Interviewer: The starting design is a 70-residue minibinder against a bacterial DUF488 family protein.

Target sequence: MNIQIKRIYTAPSPSDGTRILVDRLWPRGLKKEDAKIDFWAKDVTPSNELRKWYHEDMEHRWDEFQRRYQNELNEHHEQLEQLRGMMEDKKVTLLTAAKNELRNHVIILKQLLEK

Starting binder: QELTDEQYQNYLYYQEMKEFADENGGTATFDYETGTITIDRKTFDDFYKVYKDDNELLKDLFEENVRLVQ

A model of the two together, with the target as the first chain:
């Protein structure tokens, strides 16, 4: 499976393959026609409850956030399988507006999808 | 009822703010004539804290299109 992660604000490339937005909020400042997304996967993003907990202390809660988000993803098996079906034998790019490229939910989602 | 592209994006943000408010005992409403969002201060502060890092331009929305109450 060939999955890359890009920030949504990086210009689309033909090499991106299937472009999937994995943020809960629409990226501010980007028109829908310019986004070039094939699917908006809102249902596989972290819950508001998890986000609130994590943002109380992001510096110390990253490891536990990863575990809790993986548990949430496992509870959304149907949505995860739908996403896997879109990726079968195709290049896929997961898109996010998140500024922290090292610690974001898309990293966790990519790791789970690659299993 | 017809929203501009910007007002429609505000409506999408309102839907997420409404869900957040409902989960936390707050209130959020949307004015279809102006495309503005009205939300209680505590819900707004909690929502912004959660999403500002995942949507860096969100501040402009809140300065221009969101009215805080109570």
């Amino acid at each position: 499976m060939n999955i890359q992660i890009k920030r949504i604000y990086t210009a689309p490339s033909p090499s991106d393959g299937t472009r999937i937005l994995v943020d809960r909020l629409w990226p501010r400042g980007l028109k829908k026609e310019d986004a070039k997304i094939d699917f908006w996967a809102k249902d596989v993003t972290p819950s508001n409850e998890l986000r609130k907990w994590y943002h109380e202390d992001m510096e110390h809660r990253w490891d536990e956030f990863q575990r809790r988000y993986q548990n949430e993803l496992n509870e959304h098996h149907e949505q995860l399988e739908q996403l896997r079906g879109m990726m079968e034998d195709k290049k896929v790019t997961l898109l996010t507006a998140a500024k922290n490229e090292l610690r974001n939910h898309v990293i966790i989602l990519k790791q789970l999808l690659e299993k | 009822q017809e929203l501009t592209d910007e007002q429609y994006q505000n409506y999408l943000y309102y839907q997420e703010m409404k869900e957040f408010a409902d989960e936390n005992g707050g209130t959020a409403t949307f004015d279809y004539e102006t495309g503005t969002i009205t939300i209680d201060r505590k819900t707004f502060d909690d929502f912004y804290k959660v999403y500002k890092d995942d949507n860096e331009l969100l501040k402009d929305l809140f300065e221009e299109n969101v009215r805080l109450v109570q």

How does it sit?

Designer: Its three helices gather around a target loop containing Arg24, Leu25, Trp26 and Arg28. Binder Tyr13, Phe47 and Tyr51 surround that leucine, while binder Tyr13 and Asn55 hydrogen-bond to the loop's backbone. Acidic binder side chains pair with nearby target arginines and a lysine. All structures and binding outcomes here are predictions from a modelled interface, not measurements.

Interviewer: What do V50S and E56G do together?

Designer: Computed binding stays about level, so the starting design remains the running best. In the binder's second helix, Ser50 keeps contact with target Arg51 but releases Lys52. In the third, Gly56 gives up a salt bridge to target Arg7. New contacts elsewhere, including binder Asn55 with target Tyr9, may compensate.

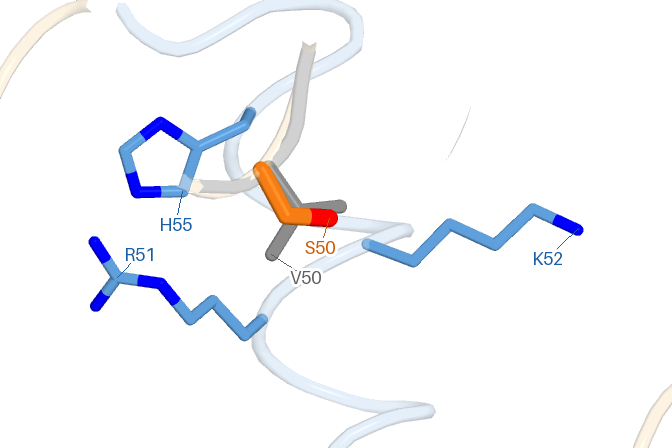
V50S is shown with the old side chain gray, the new one orange, and target Arg51, Lys52 and His55 blue. Here and below, any dashes link polar atoms that lie close in one sampled model; the text counts only contacts that most of the models share.

Interviewer: What about L57G?

Designer: The predicted effect is positive, and this variant becomes the running best. Binder Leu57, in the third helix, rests against target Arg28, which glycine hardly reaches. Removing bulk might give the arginine room, though the contacts alone don't explain the gain.

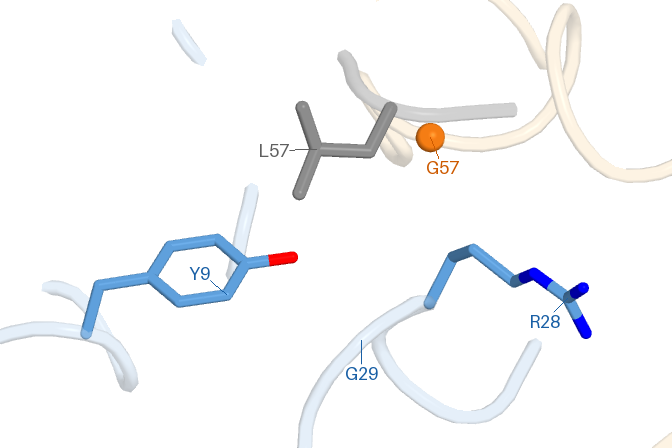
L57G is shown with target Tyr9, Arg28 and Gly29.

Interviewer: How does Y51L fare?

Designer: Computed binding goes down sharply, and the change is dropped. From the second helix, binder Tyr51 lies against target Arg24, Leu25 and Arg51 and hydrogen-bonds to Asn48. Leucine keeps only the Leu25 contact, and binder Asp54 loses its salt bridge to target Arg51. The site probably needs tyrosine's broad ring, its hydroxyl, or both.

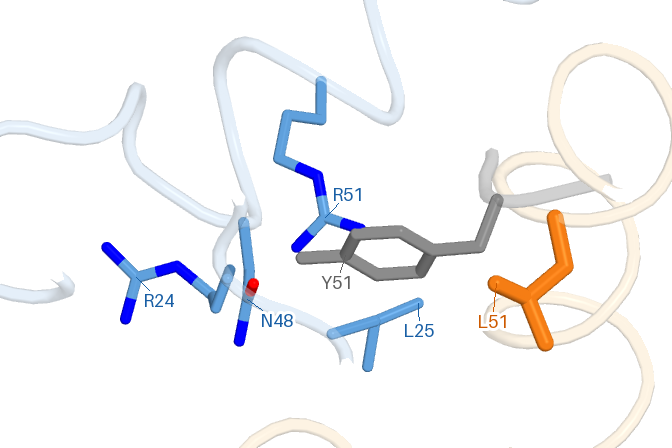
Y51L appears among target Arg24, Leu25, Asn48 and Arg51.

Interviewer: And N55S?

Designer: That variant is far less likely to bind, by the model, so asparagine stays. Binder Asn55, in the loop between the second and third helices, hydrogen-bonds to the backbone of target Trp26 and Arg28. Serine only grazes the target and seems too short to make those bonds.

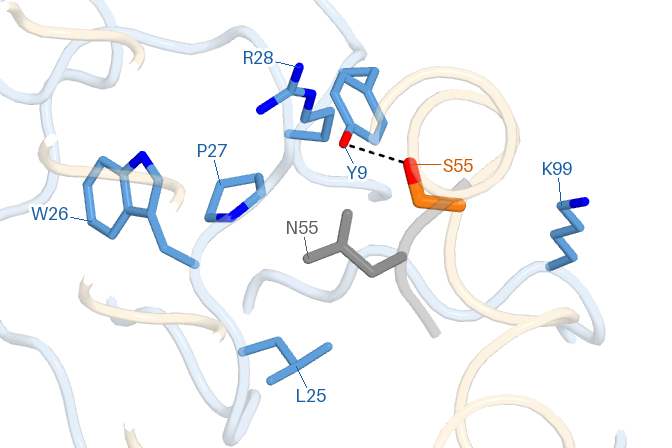
N55S is drawn with target residues including Trp26, Pro27 and Arg28.

Interviewer: What happens with N55H?

Designer: It is predicted to be harmful and isn't kept. The binder's new histidine leans on target Leu25, but the backbone bonds to Trp26 and Arg28 disappear. Histidine can form hydrogen bonds, yet its ring presumably can't place them where asparagine's amide does.

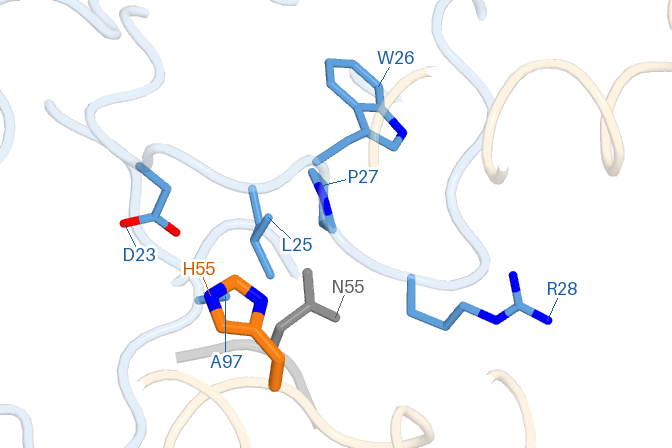
N55H sits beside target Leu25, Trp26, Pro27 and Arg28.

Interviewer: How about E16V with N55D?

Designer: The pair is expected to give a weaker binder and is set aside. In the first helix, binder Val16 still touches target Arg24 and Leu25 but loses glutamate's salt bridges to Arg24 and Lys42. Binder Asp55 bonds to target Tyr9 and the Arg28 backbone, but no longer to Trp26. Aspartate lacks asparagine's hydrogen-bond donor, which may matter, though neither change is isolated here.

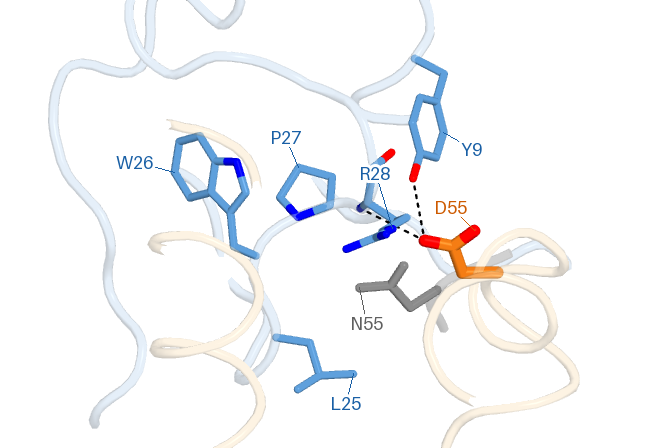
N55D is shown near target Tyr9, Trp26 and Arg28.

Interviewer: What comes of K49Q and D53S?

Designer: The predicted effect is negative, so the running best stands. Both lie in the binder's second helix, where position 49 has little target contact either way. Binder Asp53 makes a backbone-to-backbone hydrogen bond with target Lys99 that Ser53 lacks, suggesting a local shift. Binder Glu6 also loses its salt bridge to target Arg28.

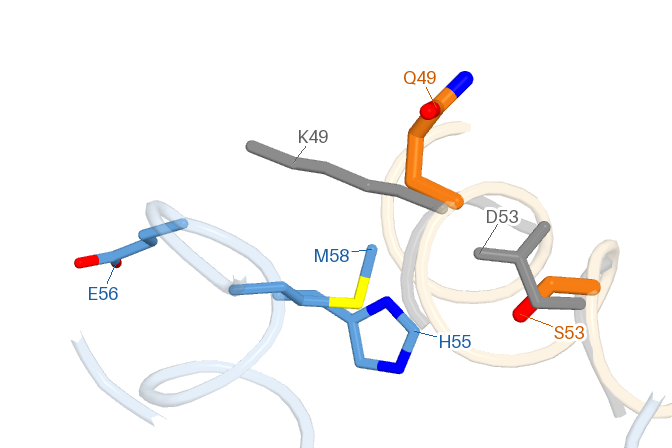
D53S and K49Q are drawn with target His55, Glu56 and Met58.

Interviewer: What does E6L do?

Designer: It is predicted to be harmless, but brings no clear gain and isn't adopted. Binder Glu6, in the first helix, pairs with target Arg28, whereas leucine merely brushes it. That salt bridge appears dispensable.

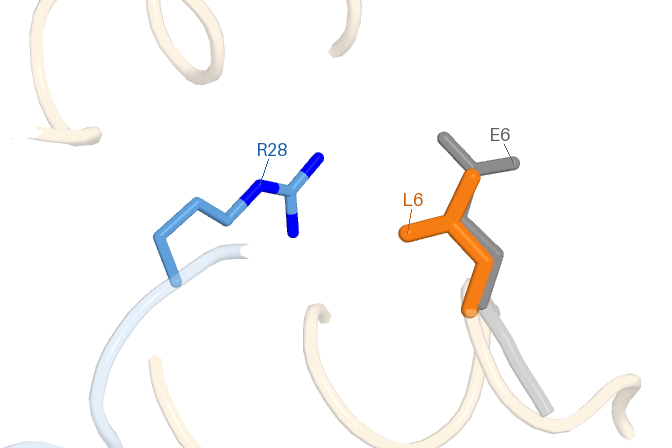
E6L appears beside target Arg28.

Interviewer: And E16Q with E56W?

Designer: This variant is expected to be a much weaker binder and is discarded. Binder Gln16 keeps its packing but loses the salt bridges to target Arg24 and Lys42. Binder Trp56 leaves target Arg7 and Lys99 for Tyr9, Arg28 and Gly29. Meanwhile, binder Glu6, Asn10 and Tyr13 lose polar contacts with the central target loop. The bulky ring may disturb that network, although either change could contribute.

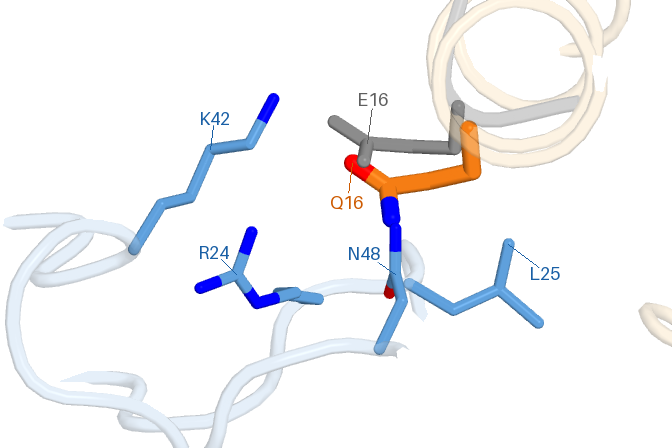
E16Q is shown with target Arg24, Leu25, Lys42 and Asn48.

Interviewer: How does D5E turn out?

Designer: Computed binding goes up, and D5E joins L57G in the running best. Binder Asp5, early in the first helix, has no consistent partner. Glutamate lies against target Lys31 and hydrogen-bonds to the backbone of Lys32. The charge is unchanged, so the extra reach is the likely benefit.

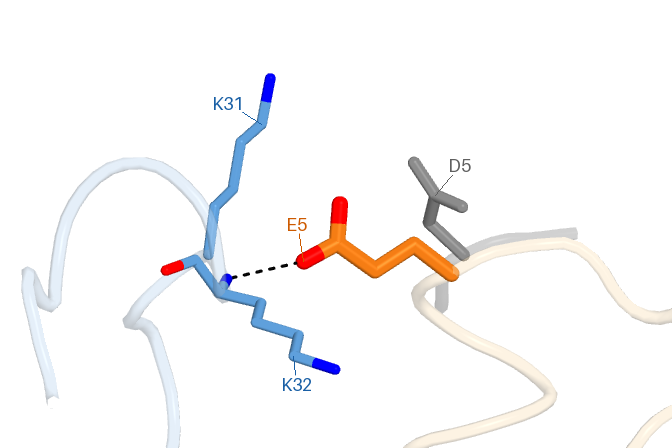
D5E is drawn next to target Lys31 and Lys32.

Interviewer: What about E19N with E56R?

Designer: The predicted effect is strongly negative, and neither is kept. In the first helix, binder Asn19 loses glutamate's salt bridge to target Arg24. Binder Arg56 gains contact with target Tyr9, but puts a positive charge beside Arg7, where there was a salt bridge. Lost attraction and added repulsion plausibly combine.

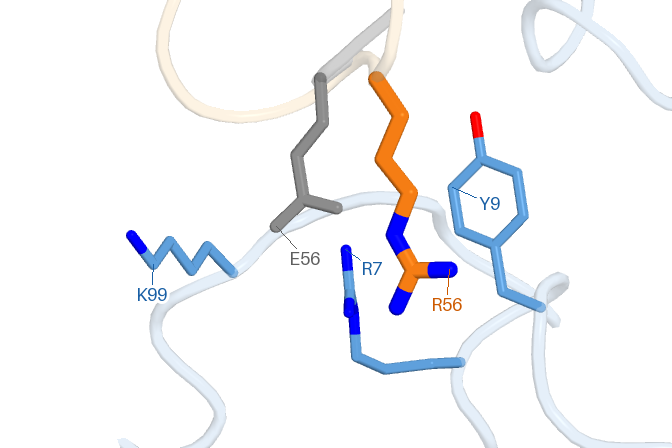
E56R appears with target Arg7, Tyr9 and Lys99.

Interviewer: What does N55S do now that Glu5 is in the binder?

Designer: Computed binding again falls steeply, so the running best holds. Binder Ser55 only skims target Ala97, and the backbone bonds to Trp26 and Arg28 are gone. The added contact at binder position 5 apparently can't make up for them.

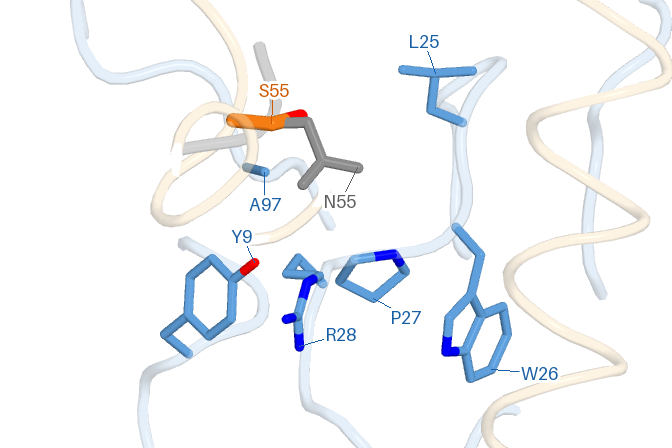
N55S is shown with target residues including Trp26, Arg28 and Ala97.

Interviewer: And N55L?

Designer: The model makes it less likely to bind, and it is dropped. Leucine is close to asparagine in size but nonpolar, and trades the same backbone bonds for contact with target Leu25. Histidine makes that contact too, which may be why both cost less than serine.

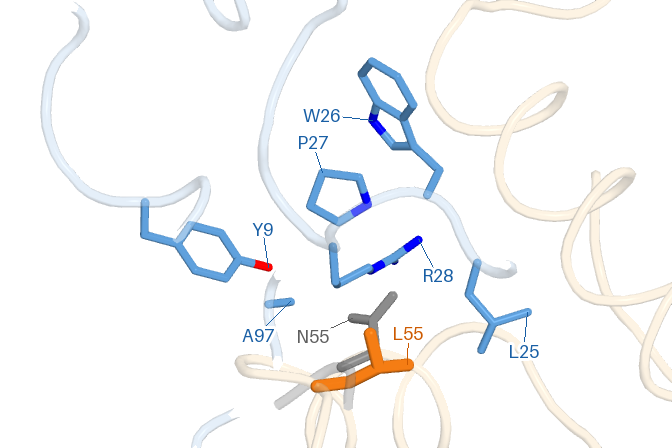
N55L sits near target Leu25, Trp26, Pro27 and Arg28.

Interviewer: What is the effect of L58Y?

Designer: It is predicted to be harmful, so leucine stays. From the third helix, binder Leu58 touches target Leu25. Tyrosine keeps that contact and adds target Arg28, but binder Tyr13 loses its hydrogen bond to that arginine's backbone. The larger ring may gain a contact at the expense of a more useful one.

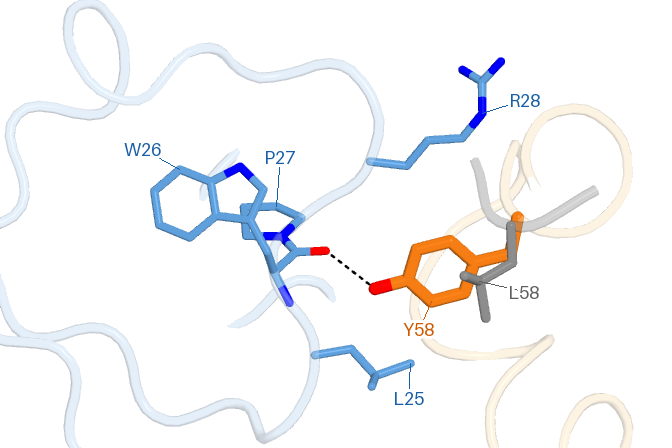
L58Y is drawn with target Leu25, Trp26, Pro27 and Arg28.

Interviewer: How do E56W and N65Y fare together?

Designer: Computed binding goes down, and the pair is left behind. Binder Trp56 stays against target Lys99 but forfeits the salt bridge to Arg7. Binder position 65, in a loop, scarcely meets target Arg28 with either side chain. The lost bridge may not be the whole explanation, since the earlier variant with Gly56 loses it without a net cost.

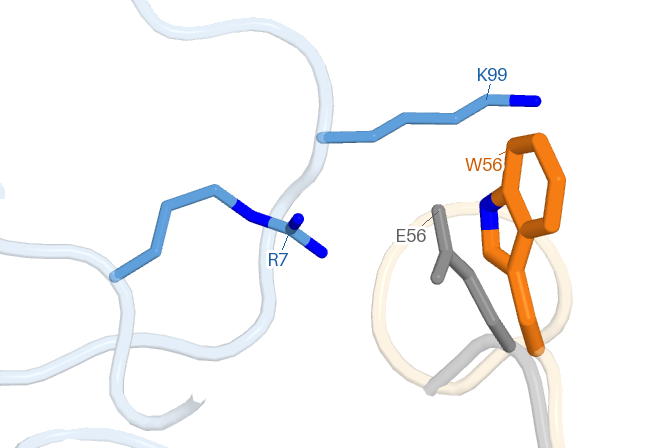
E56W appears beside target Arg7 and Lys99.

Interviewer: What about E16V with D54E?

Designer: This variant is expected to be a stronger binder and becomes the running best. Binder Val16 again gives up its salt bridges while staying against target Arg24 and Leu25. In the second helix, binder Glu54 preserves aspartate's bridge to target Arg51 and adds a hydrogen bond to the Arg24 backbone, despite lying against the like-charged target Asp23. Binder Glu23 also gains a bridge to target Lys52. The longer reach of Glu54 is a plausible reason, but no variant tests it alone.

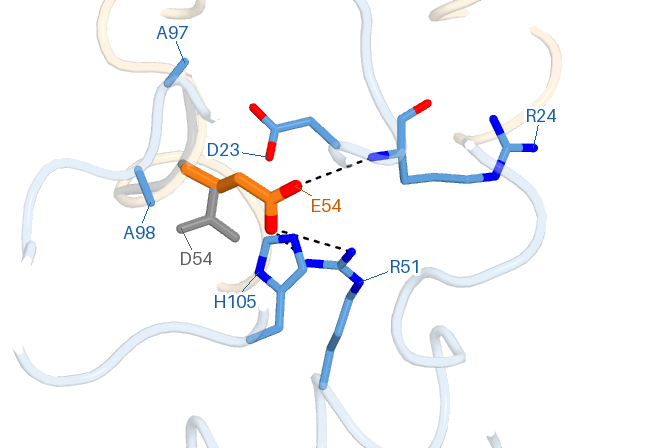
D54E is shown with target residues including Asp23, Arg24 and Arg51.

Interviewer: And E23Y with L58W?

Designer: Together they are predicted to be very harmful, and neither is carried forward. In the first helix, binder Tyr23 swaps the bridge to target Lys52 for contacts with Asn48 and Glu49. Binder Trp58 loses leucine's contact with target Leu25 and finds no stable replacement, perhaps because it is too large. Either loss could matter.

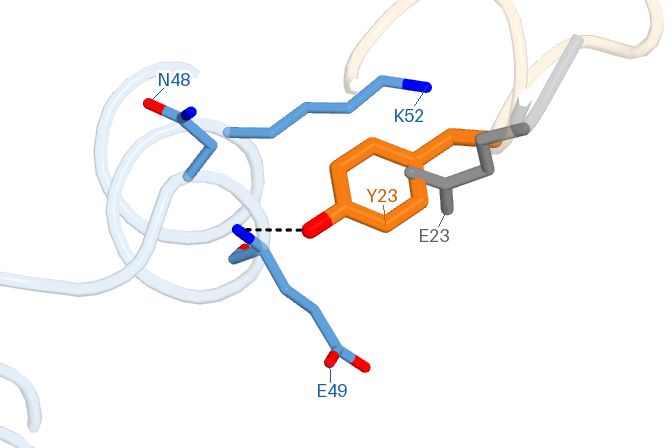
E23Y is drawn with target Asn48, Glu49 and Lys52.

Interviewer: Which design comes out best overall?

Designer: The one carrying D5E, E16V, D54E and L57G. By the model, it is far more likely to bind than the starting design, and its interface is predicted with confidence.

Final binder: QELTEEQYQNYLYYQVMKEFADENGGTATFDYETGTITIDRKTFDDFYKVYKDENEGLKDLFEENVRLVQ

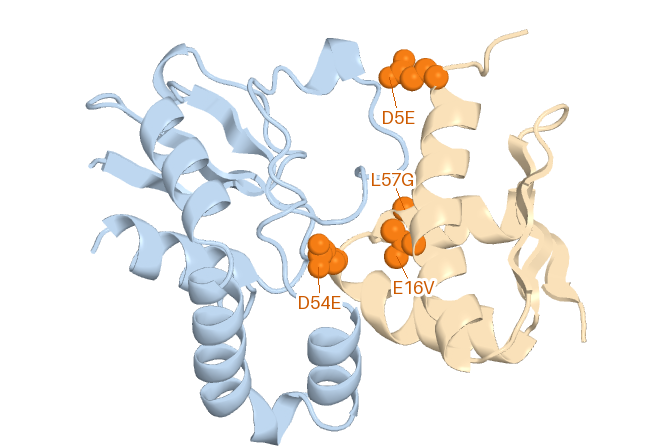
The whole final complex has the target in pale blue and the binder in pale orange, with side chains that differ from the start as orange spheres.

Interviewer: So what does this target want from a binder?

Designer: The predictions favor hydrophobic packing around target Leu25, combined with hydrogen bonds to that loop's backbone. The clearest preferences on the binder are tyrosine at 51 and asparagine at 55, with leucine preferred over a large aromatic at 58. Binder Tyr13 and Phe47 complete this core, though no variant changes them.

Around the core, the predictions favor acids long enough to reach the target backbone: binder Glu5, and Glu54 together with Val16. Binder Glu19, Glu23 and Glu56 complement the target's positive charges, though their individual worth is unresolved. Glycine is favored over leucine at binder position 57, while position 6 tolerates leucine. The predictions argue against replacing binder Tyr51 or Asn55, enlarging position 58 and, less certainly because those changes come in pairs, putting tryptophan or arginine at 56.